An exposed helical surface rich in methionine and leucine, with arginines among them, poses a mixed chemical problem: a binder has to cover flexible, greasy side chains while accommodating the charges beside them. Here that surface belonged to an accessory factor UbiK family protein from Actinomycetota, and the starting design was a 79-residue helical minibinder. None of these binders was made or assayed, so all structures and outcomes are computed predictions.

Target sequence: MAEERRTDLMTKLSELSDQAMNRIQDAPGGDRVVGAMNTMRDRLDEMQRRIRGIDELERRLSALERKVEKLAKDGGSTPARSSKTAKS

Starting binder: SLEELLLGGEYSEEEAVDIFKAMLAVNAAEYIKRNDYVIEDIDDIEEVQEYILEVFIEVAKENGWTKLVPFFKKAWKSN

Predicted complex (target, then binder):
């Protein structure tokens, strides 16, 4: 039921998109509208890439912070130290 | 510029609104398909269109197209 509804919605979305493109292409200056629409799409893609990149960097930063905190506990007061010398 | 294209007098107000809504529909369909966005009803499609509207508005602000910002908002509300 939900999958069938989604398939119907995607079909209707594709039909509406095709009709919209035809409307644009039939309009005076339609090629200029397509150019502007493609510019907007490129901007959307750029923003999505930046958002995904920020999320990934935040995850990597958090993981690195945990690793640094762990190293600080193992090495006492020297985070980058990997000495096997026994210390309390 | 996009402001001149839509508001420069080549289109009537009704035609400009039509073209704007067509641009949103095409971009929304592409966005939904490319990002595998989950849609379960019409409200989900409208939510994507509202997000894309915000992108259109931000682009207009960055380019100094001060007439397009209220135009985009008004045209969307007339939907």
């Amino acid at each position: 039921m939900a999958e069938e509804r989604r398939t119907d919605l995607m079909t209707k979305l594709s039909e509406l998109s095709d009709q919209a493109m035809n409307r644009i292409q039939d309009a005076p200056g339609g090629d200029r509208v397509v150019g502007a629409m493609n510019t907007m799409r490129d901007r959307l893609d750029e923003m999505q890439r930046r958002i995904r990149g920020i999320d990934e960097l935040e995850r990597r930063l958090s993981a690195l912070e945990r690793k640094v905190e762990k190293l600080a506990k193992d090495g006492g007061s020297t985070p980058a130290r990997s000495s096997k010398t026994a210390k309390s | 510029s996009l402001e001149e294209l839509l508001l420069g007098g080549e289109y009537s107000e009704e035609e400009a609104v039509d073209i704007f809504k067509a641009m949103l529909a095409v971009n929304a369909a592409e966005y939904i398909k490319r990002n595998d966005y989950v849609i379960e009803d019409i409200d989900d499609i409208e939510e994507v269109q509202e997000y894309i509207l915000e992108v259109f508005i931000e682009v207009a602000k960055e380019n100094g197209w001060t007439k397009l910002v209220p135009f985009f908002k008004k045209a969307w509300k007339s939907n």

Each trial applied swaps to the baseline, the best binder up to that point. Below, target residues are marked as such, and all others are the binder's.

## Trial 1

The swaps were p.Lys33Arg + p.Glu40Arg + p.Ile45Tyr + p.Glu62Trp. Lys33 had hydrogen-bonded to target Ser14, Glu40 was peripheral, Ile45 touched target Leu13, and Glu62 formed a salt bridge with target Arg43.

Predicted affinity was much lower. Arg33 lay against target Met10, Tyr45 added target Leu16, and Trp62 met target Met47. The new packing probably failed to repay two lost polar interactions.

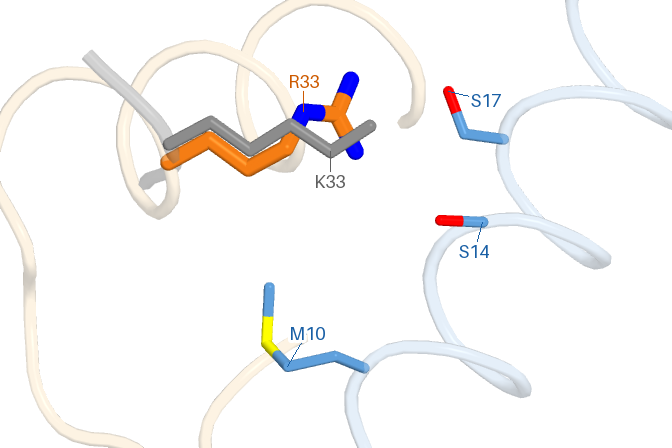
The p.Lys33Arg swap, with the old side chain gray, the new one orange, and target Met10, Ser14 and Ser17 blue. Only one of the repeated predictions is pictured each time, with dashes for its possible hydrogen bonds; the discussion ignores those that don't recur across predictions.

## Trial 2

Before p.Val26Ala + p.Tyr31Gln + p.Val38Ile + p.Asp41Leu, Val26 in helix 2 sat among target Ala20, Met21 and Met37, and Tyr31 hydrogen-bonded to target Gln48. The two loop residues made only glancing contact.

The variant had lower predicted affinity. Ala26 kept only target Met37, while Gln31 shifted to target Leu44 and Asp45. An underfilled hydrophobic patch was one plausible cause.

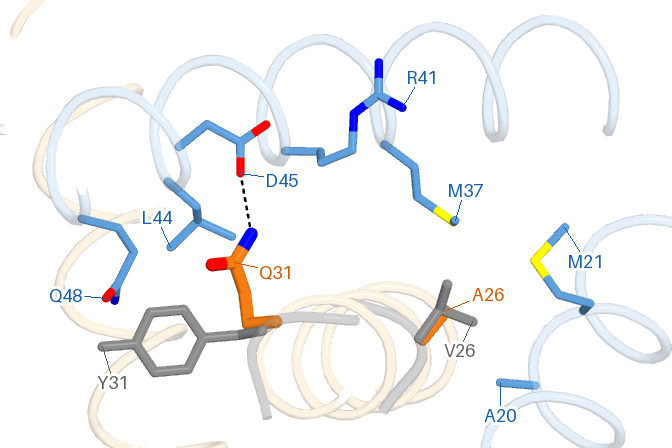
Swaps p.Val26Ala + p.Tyr31Gln with target Ala20, Met21, Met37, Asp45 and Gln48.

## Trial 3

This trial combined p.Asn35Pro + p.Val38Ile + p.Ile52Leu + p.Val59Phe. Asn35 had hydrogen-bonded to target Arg52; in helix 3, Ile52 touched target Leu44 and Val59 target Met40 and Arg43.

Predicted affinity came out lower. Pro35 lost the hydrogen bond and Phe59 traded target Met40 for target Thr39, although Ile38 gained packing. Proline may also have disturbed the end of helix 2.

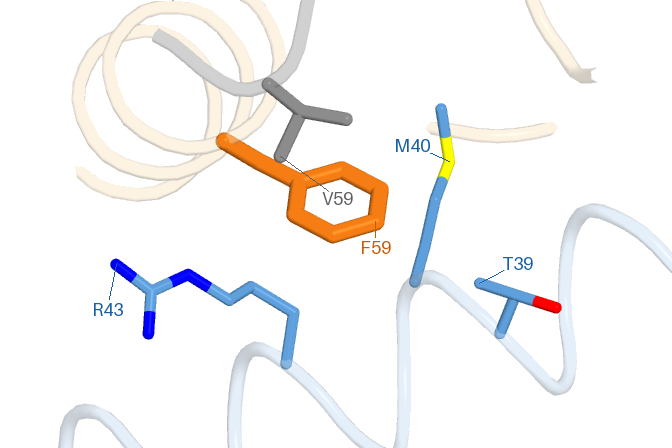
The p.Val59Phe swap beside target Thr39, Met40 and Arg43.

## Trial 4

The pair p.Leu2Ser + p.Ala29Val altered Leu2 in helix 1, which rested on target Ala36, and Ala29 in helix 2, which faced target Leu13.

Predicted affinity was far lower, and the binder could not be placed reliably on the target. That left no contacts to explain the result.

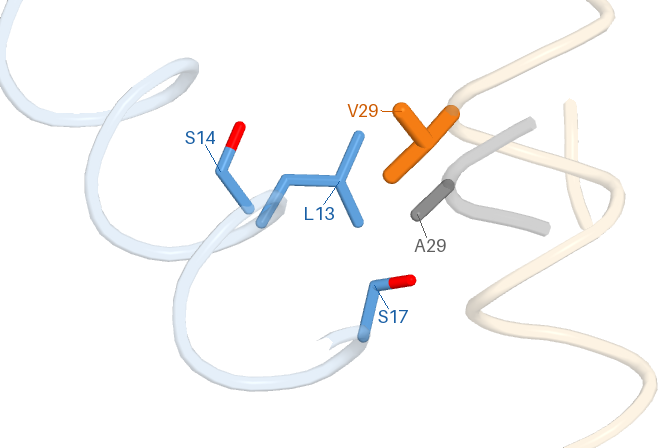
The p.Ala29Val swap with target Leu13, Ser14 and Ser17.

## Trial 5

In p.Asn27Leu + p.Glu30Asp, both swaps fell in helix 2. Asn27 had leaned on target Leu44, and Glu30 paired with target Arg41.

Predicted affinity was higher, and this design became the baseline. Leu27 nestled against target Met37 and Arg41, while Asp30 kept the salt bridge. Leucine probably suited the methionine and the arginine's aliphatic stem better than a polar amide did, though neither swap was tried alone.

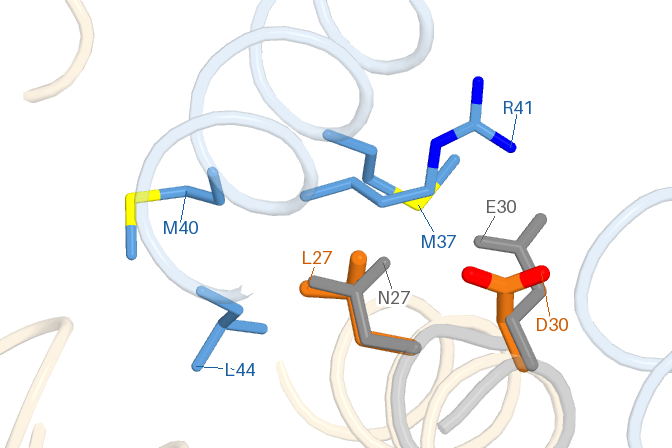
Swaps p.Asn27Leu + p.Glu30Asp with target Met37, Met40, Arg41 and Leu44.

## Trial 6

Next came p.Glu10Leu + p.Asp18Glu + p.Asp41Ser + p.Tyr51Met. In the loops, Glu10 had grazed target Pro28 and Asp41 target Leu9. Asp18 paired with target Arg23, and Tyr51 covered target Leu44.

The result was higher predicted affinity, so all four swaps joined the baseline. Leu10 settled onto target Pro28, the other three kept their partners, and Tyr31 gained target Leu44. Better nonpolar coverage may have helped, but the credit belonged to the set.

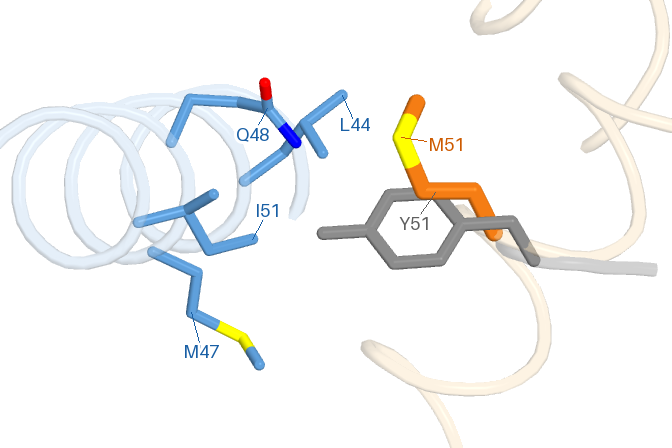
The p.Tyr51Met swap near target Leu44, Met47, Gln48 and Ile51.

## Trial 7

The swaps were p.Glu40Ala + p.Met51Arg + p.Phe56Tyr + p.Glu62Asp. Glu40 had brushed target Leu9, while Met51, Phe56 and Glu62 engaged target Leu44, Met40 and Arg43, respectively.

Predicted affinity dropped much lower. Tyr56 and Asp62 kept their partners and Ala40 stayed peripheral, but Arg51 made no lasting contact. Replacing hydrophobic cover on target Leu44 with a charge was a likely cost.

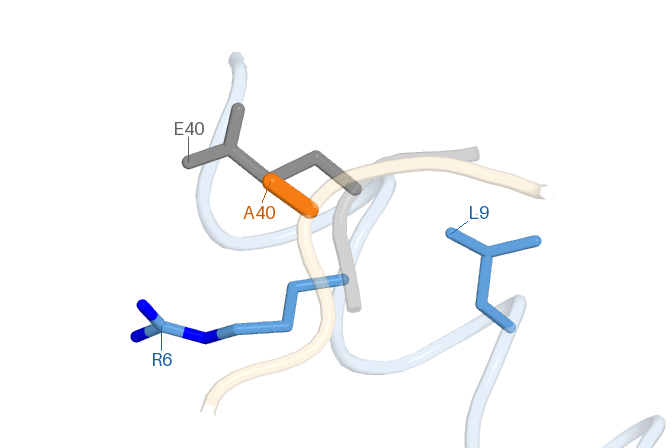
The p.Glu40Ala swap with target Arg6 and Leu9.

## Trial 8

Before p.Tyr11Val + p.Ala25Asn + p.Leu27Phe + p.Ala29Asn, Tyr11 lay on target Pro28 and hydrogen-bonded to its backbone. Ala25 skimmed target Ser17 and Ala20, Leu27 met target Met37 and Arg41, and Ala29 faced target Leu13.

Much lower predicted affinity followed. Val11 disengaged, and Leu10 also left target Pro28. Phe27 and Asn29 reached more residues, so the loss may have reflected the released loop or crowding along helix 2.

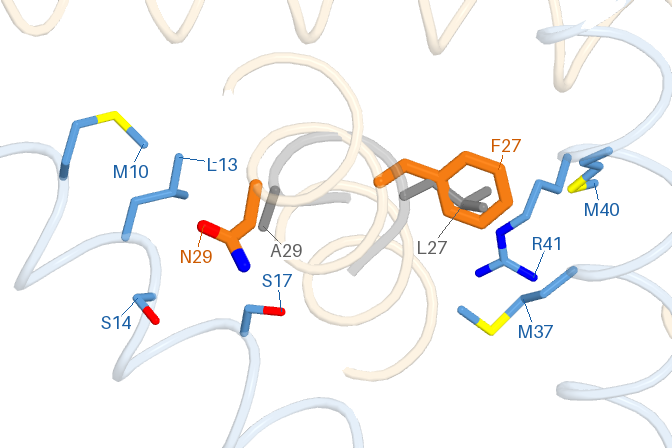
Swaps p.Leu27Phe + p.Ala29Asn with target Leu13, Ser14, Ser17, Met37, Met40 and Arg41.

## Trial 9

This trial made p.Glu18Lys + p.Leu27Phe + p.Arg34Gln + p.Glu40Pro. Glu18 had formed a salt bridge with target Arg23, and Arg34 another with target Asp45.

Predicted affinity was far lower. Lys18 set a positive charge beside target Arg23, Gln34 scarcely reached target Asp45, and Phe27 again added target Met40. Losing both charge pairs seemed the simplest explanation, though the ring or the loop proline could have contributed.

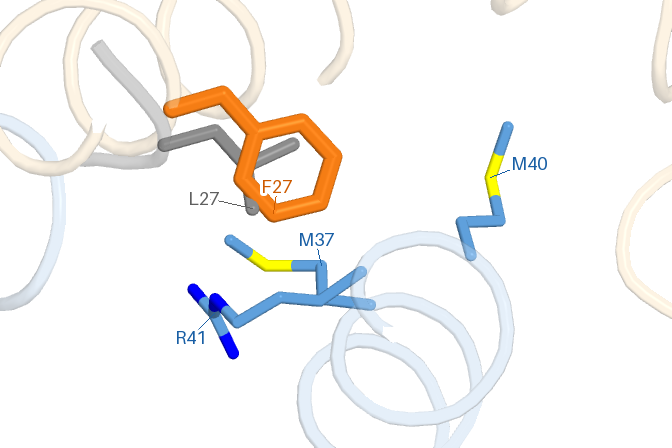
The p.Leu27Phe swap beside target Met37, Met40 and Arg41.

## Trial 10

The set p.Leu5Phe + p.Ile19Met + p.Val55Gly + p.Phe56Tyr spanned three helices. Leu5 and Ile19 had shared target Val33, Val55 touched target Arg43, Leu44 and Met47, and Phe56 met target Met40.

This gave much lower predicted affinity. Phe5 and Met19 broadened their contacts, but Gly55 hardly reached target Leu44, which Tyr31 and Met51 also left. Glycine probably opened a gap and may have loosened helix 3.

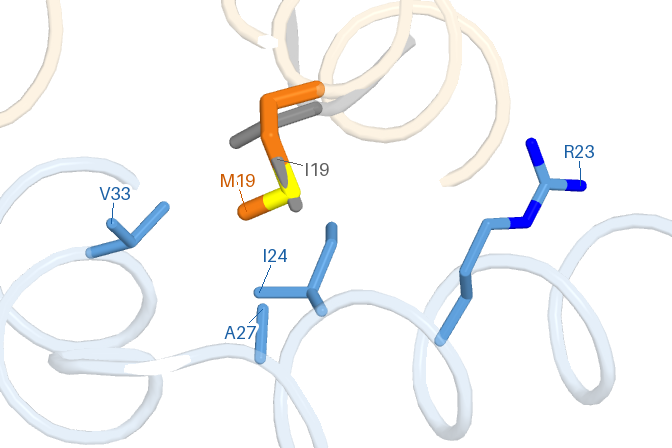
The p.Ile19Met swap with target Arg23, Ile24, Ala27 and Val33.

## Trial 11

In p.Ala25Glu + p.Val26Leu + p.Ile39Tyr + p.Ser41Tyr, Ala25 and Ser41 had been marginal. Val26 contacted target Ala20, Met21 and Met37, and Ile39 covered target Leu9 and Met10.

Predicted affinity ended far lower, despite a new salt bridge from Glu25 to target Arg23. Leu26 exchanged target Ala20 for target Ser17, Tyr39 added target Arg6, and Ile32, Ile45 and Met51 lost packing. The larger side chains may have shifted how the binder sat.

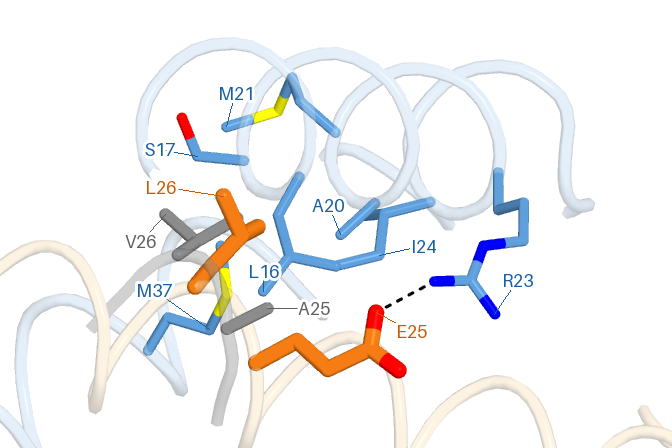
Swaps p.Ala25Glu + p.Val26Leu with target Ser17, Ala20, Met21, Arg23 and Met37.

## Trial 12

The swaps p.Tyr11Leu + p.Val26Phe + p.Val55Tyr + p.Glu58Met replaced the tyrosine on target Pro28, the valines at target Ala20 and Leu44, and a glutamate near target Met47.

Predicted affinity was lower. Leu11 kept its packing without the hydrogen bond, and Phe26 lost target Ala20, although Tyr55 hydrogen-bonded to the backbone of target Arg43. Smaller and larger replacements for Val26 had all lost target Ala20, suggesting a preference for valine's shape.

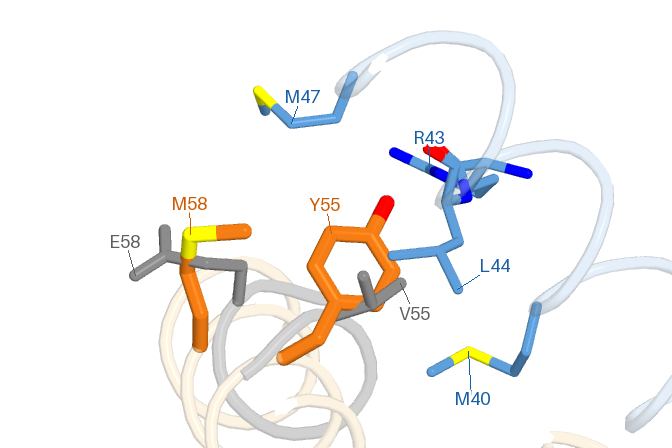
Swaps p.Val55Tyr + p.Glu58Met with target Met40, Arg43, Leu44 and Met47.

## Trial 13

Before p.Ala25Ile + p.Met51Phe, Ala25 lightly touched target Ser17 and Ala20, and Met51 rested on target Leu44.

Predicted affinity was essentially unchanged. Ile25 fitted against target Leu16, Ser17 and Ala20, and Phe51 added target Ile51. Losses elsewhere, including the Glu18 salt bridge, may have offset these gains.

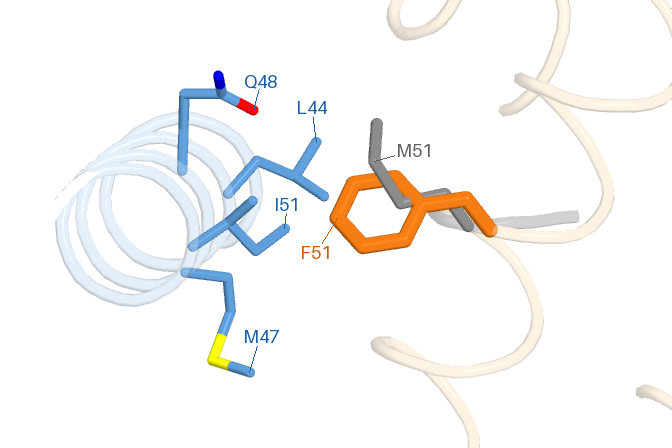
The p.Met51Phe swap near target Leu44, Met47, Gln48 and Ile51.

## Trial 14

The pair p.Ala25Ile + p.Val59Glu changed the same alanine along with Val59, which lay against target Met40 and Arg43.

Predicted affinity stayed about level. Ile25 repeated its new contacts, while Glu59 only skirted the target. Packing gained at one position may have balanced packing lost at the other.

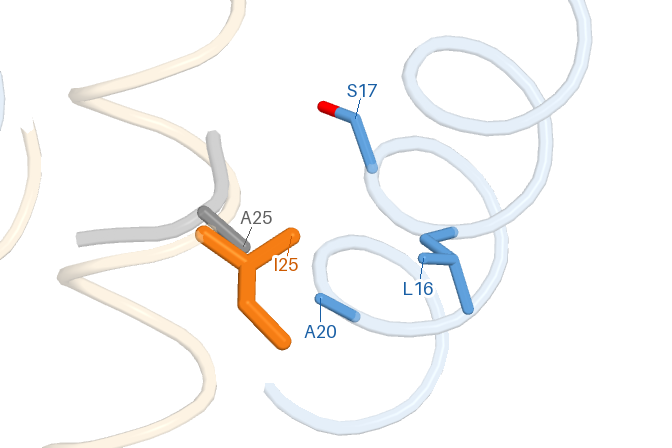
The p.Ala25Ile swap with target Leu16, Ser17 and Ala20.

## Trial 15

Two side chains were shortened by p.Glu18Asp + p.Ile39Val. Glu18 had paired with target Arg23, and Ile39 covered target Leu9 and Met10.

There was little change in predicted affinity. Val39 kept both partners, while Asp18 lost the salt bridge, which suggested that this pairing was dispensable here.

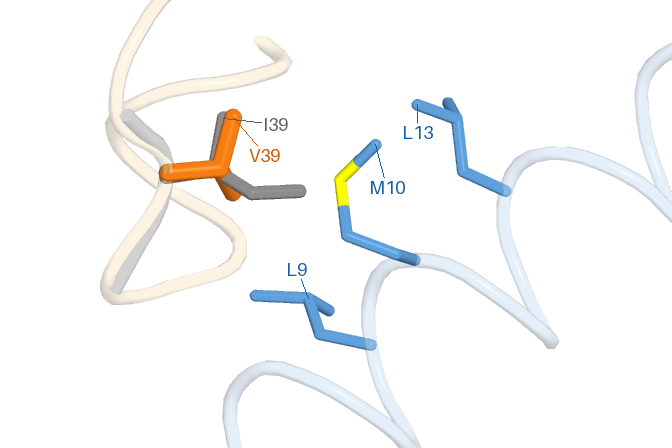
The p.Ile39Val swap with target Leu9, Met10 and Leu13.

## Trial 16

In p.Glu15Thr + p.Ile39Val, the same loop swap accompanied one at Glu15, which had just reached target Arg23.

Predicted affinity was about the same. Thr15 stayed marginal and Val39 again held target Leu9 and Met10, so isoleucine's extra carbon appeared unnecessary.

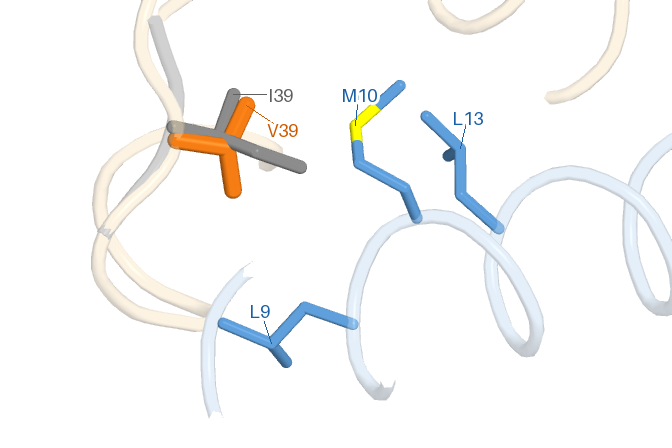
Target Leu9, Met10 and Leu13 around the p.Ile39Val swap.

## The resulting design

The best design was the baseline from trial 6, carrying p.Glu10Leu + p.Asp18Glu + p.Asn27Leu + p.Glu30Asp + p.Asp41Ser + p.Tyr51Met. Its predicted affinity was much higher than that of the start, and its interface was modelled with confidence.

Final binder: SLEELLLGGLYSEEEAVEIFKAMLAVLAADYIKRNDYVIESIDDIEEVQEMILEVFIEVAKENGWTKLVPFFKKAWKSN

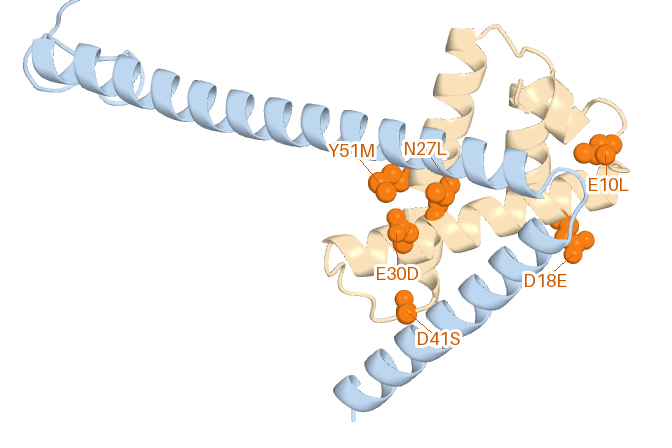
The final complex, with the target pale blue, the binder pale orange, and side chains changed from the start as orange spheres.

## What the predictions favored

The predictions favored a continuous hydrophobic face of well-fitted side chains. In helix 2, Ala22, Met23, Val26 and Leu27 covered the patch around target Ala20 and Met37. In helix 3, Met51, Ile52, Val55 and Phe56 covered target Met40 and Leu44, with phenylalanine tolerated at binder position 51. Small Ala29 and aliphatic Ile32, Ile39 and Ile45 met target Leu9, Met10 and Leu13, while Leu10 and the hydrogen-bonding Tyr11 held target Pro28.

Around that face, the favored design matched the target's polar groups: acids at binder positions 18 and 62 faced arginines, Arg34 paired with target Asp45, and Tyr31 and Lys33 supplied hydrogen bonds.

Because swaps came in groups, the cautions remain inferences. The predictions disfavored sets that resized Val26, enlarged Ala29, removed Tyr11, or gave the binder Lys18, Phe27, Arg51 or Gly55. Extra contacts from bulkier residues did not reliably raise predicted affinity.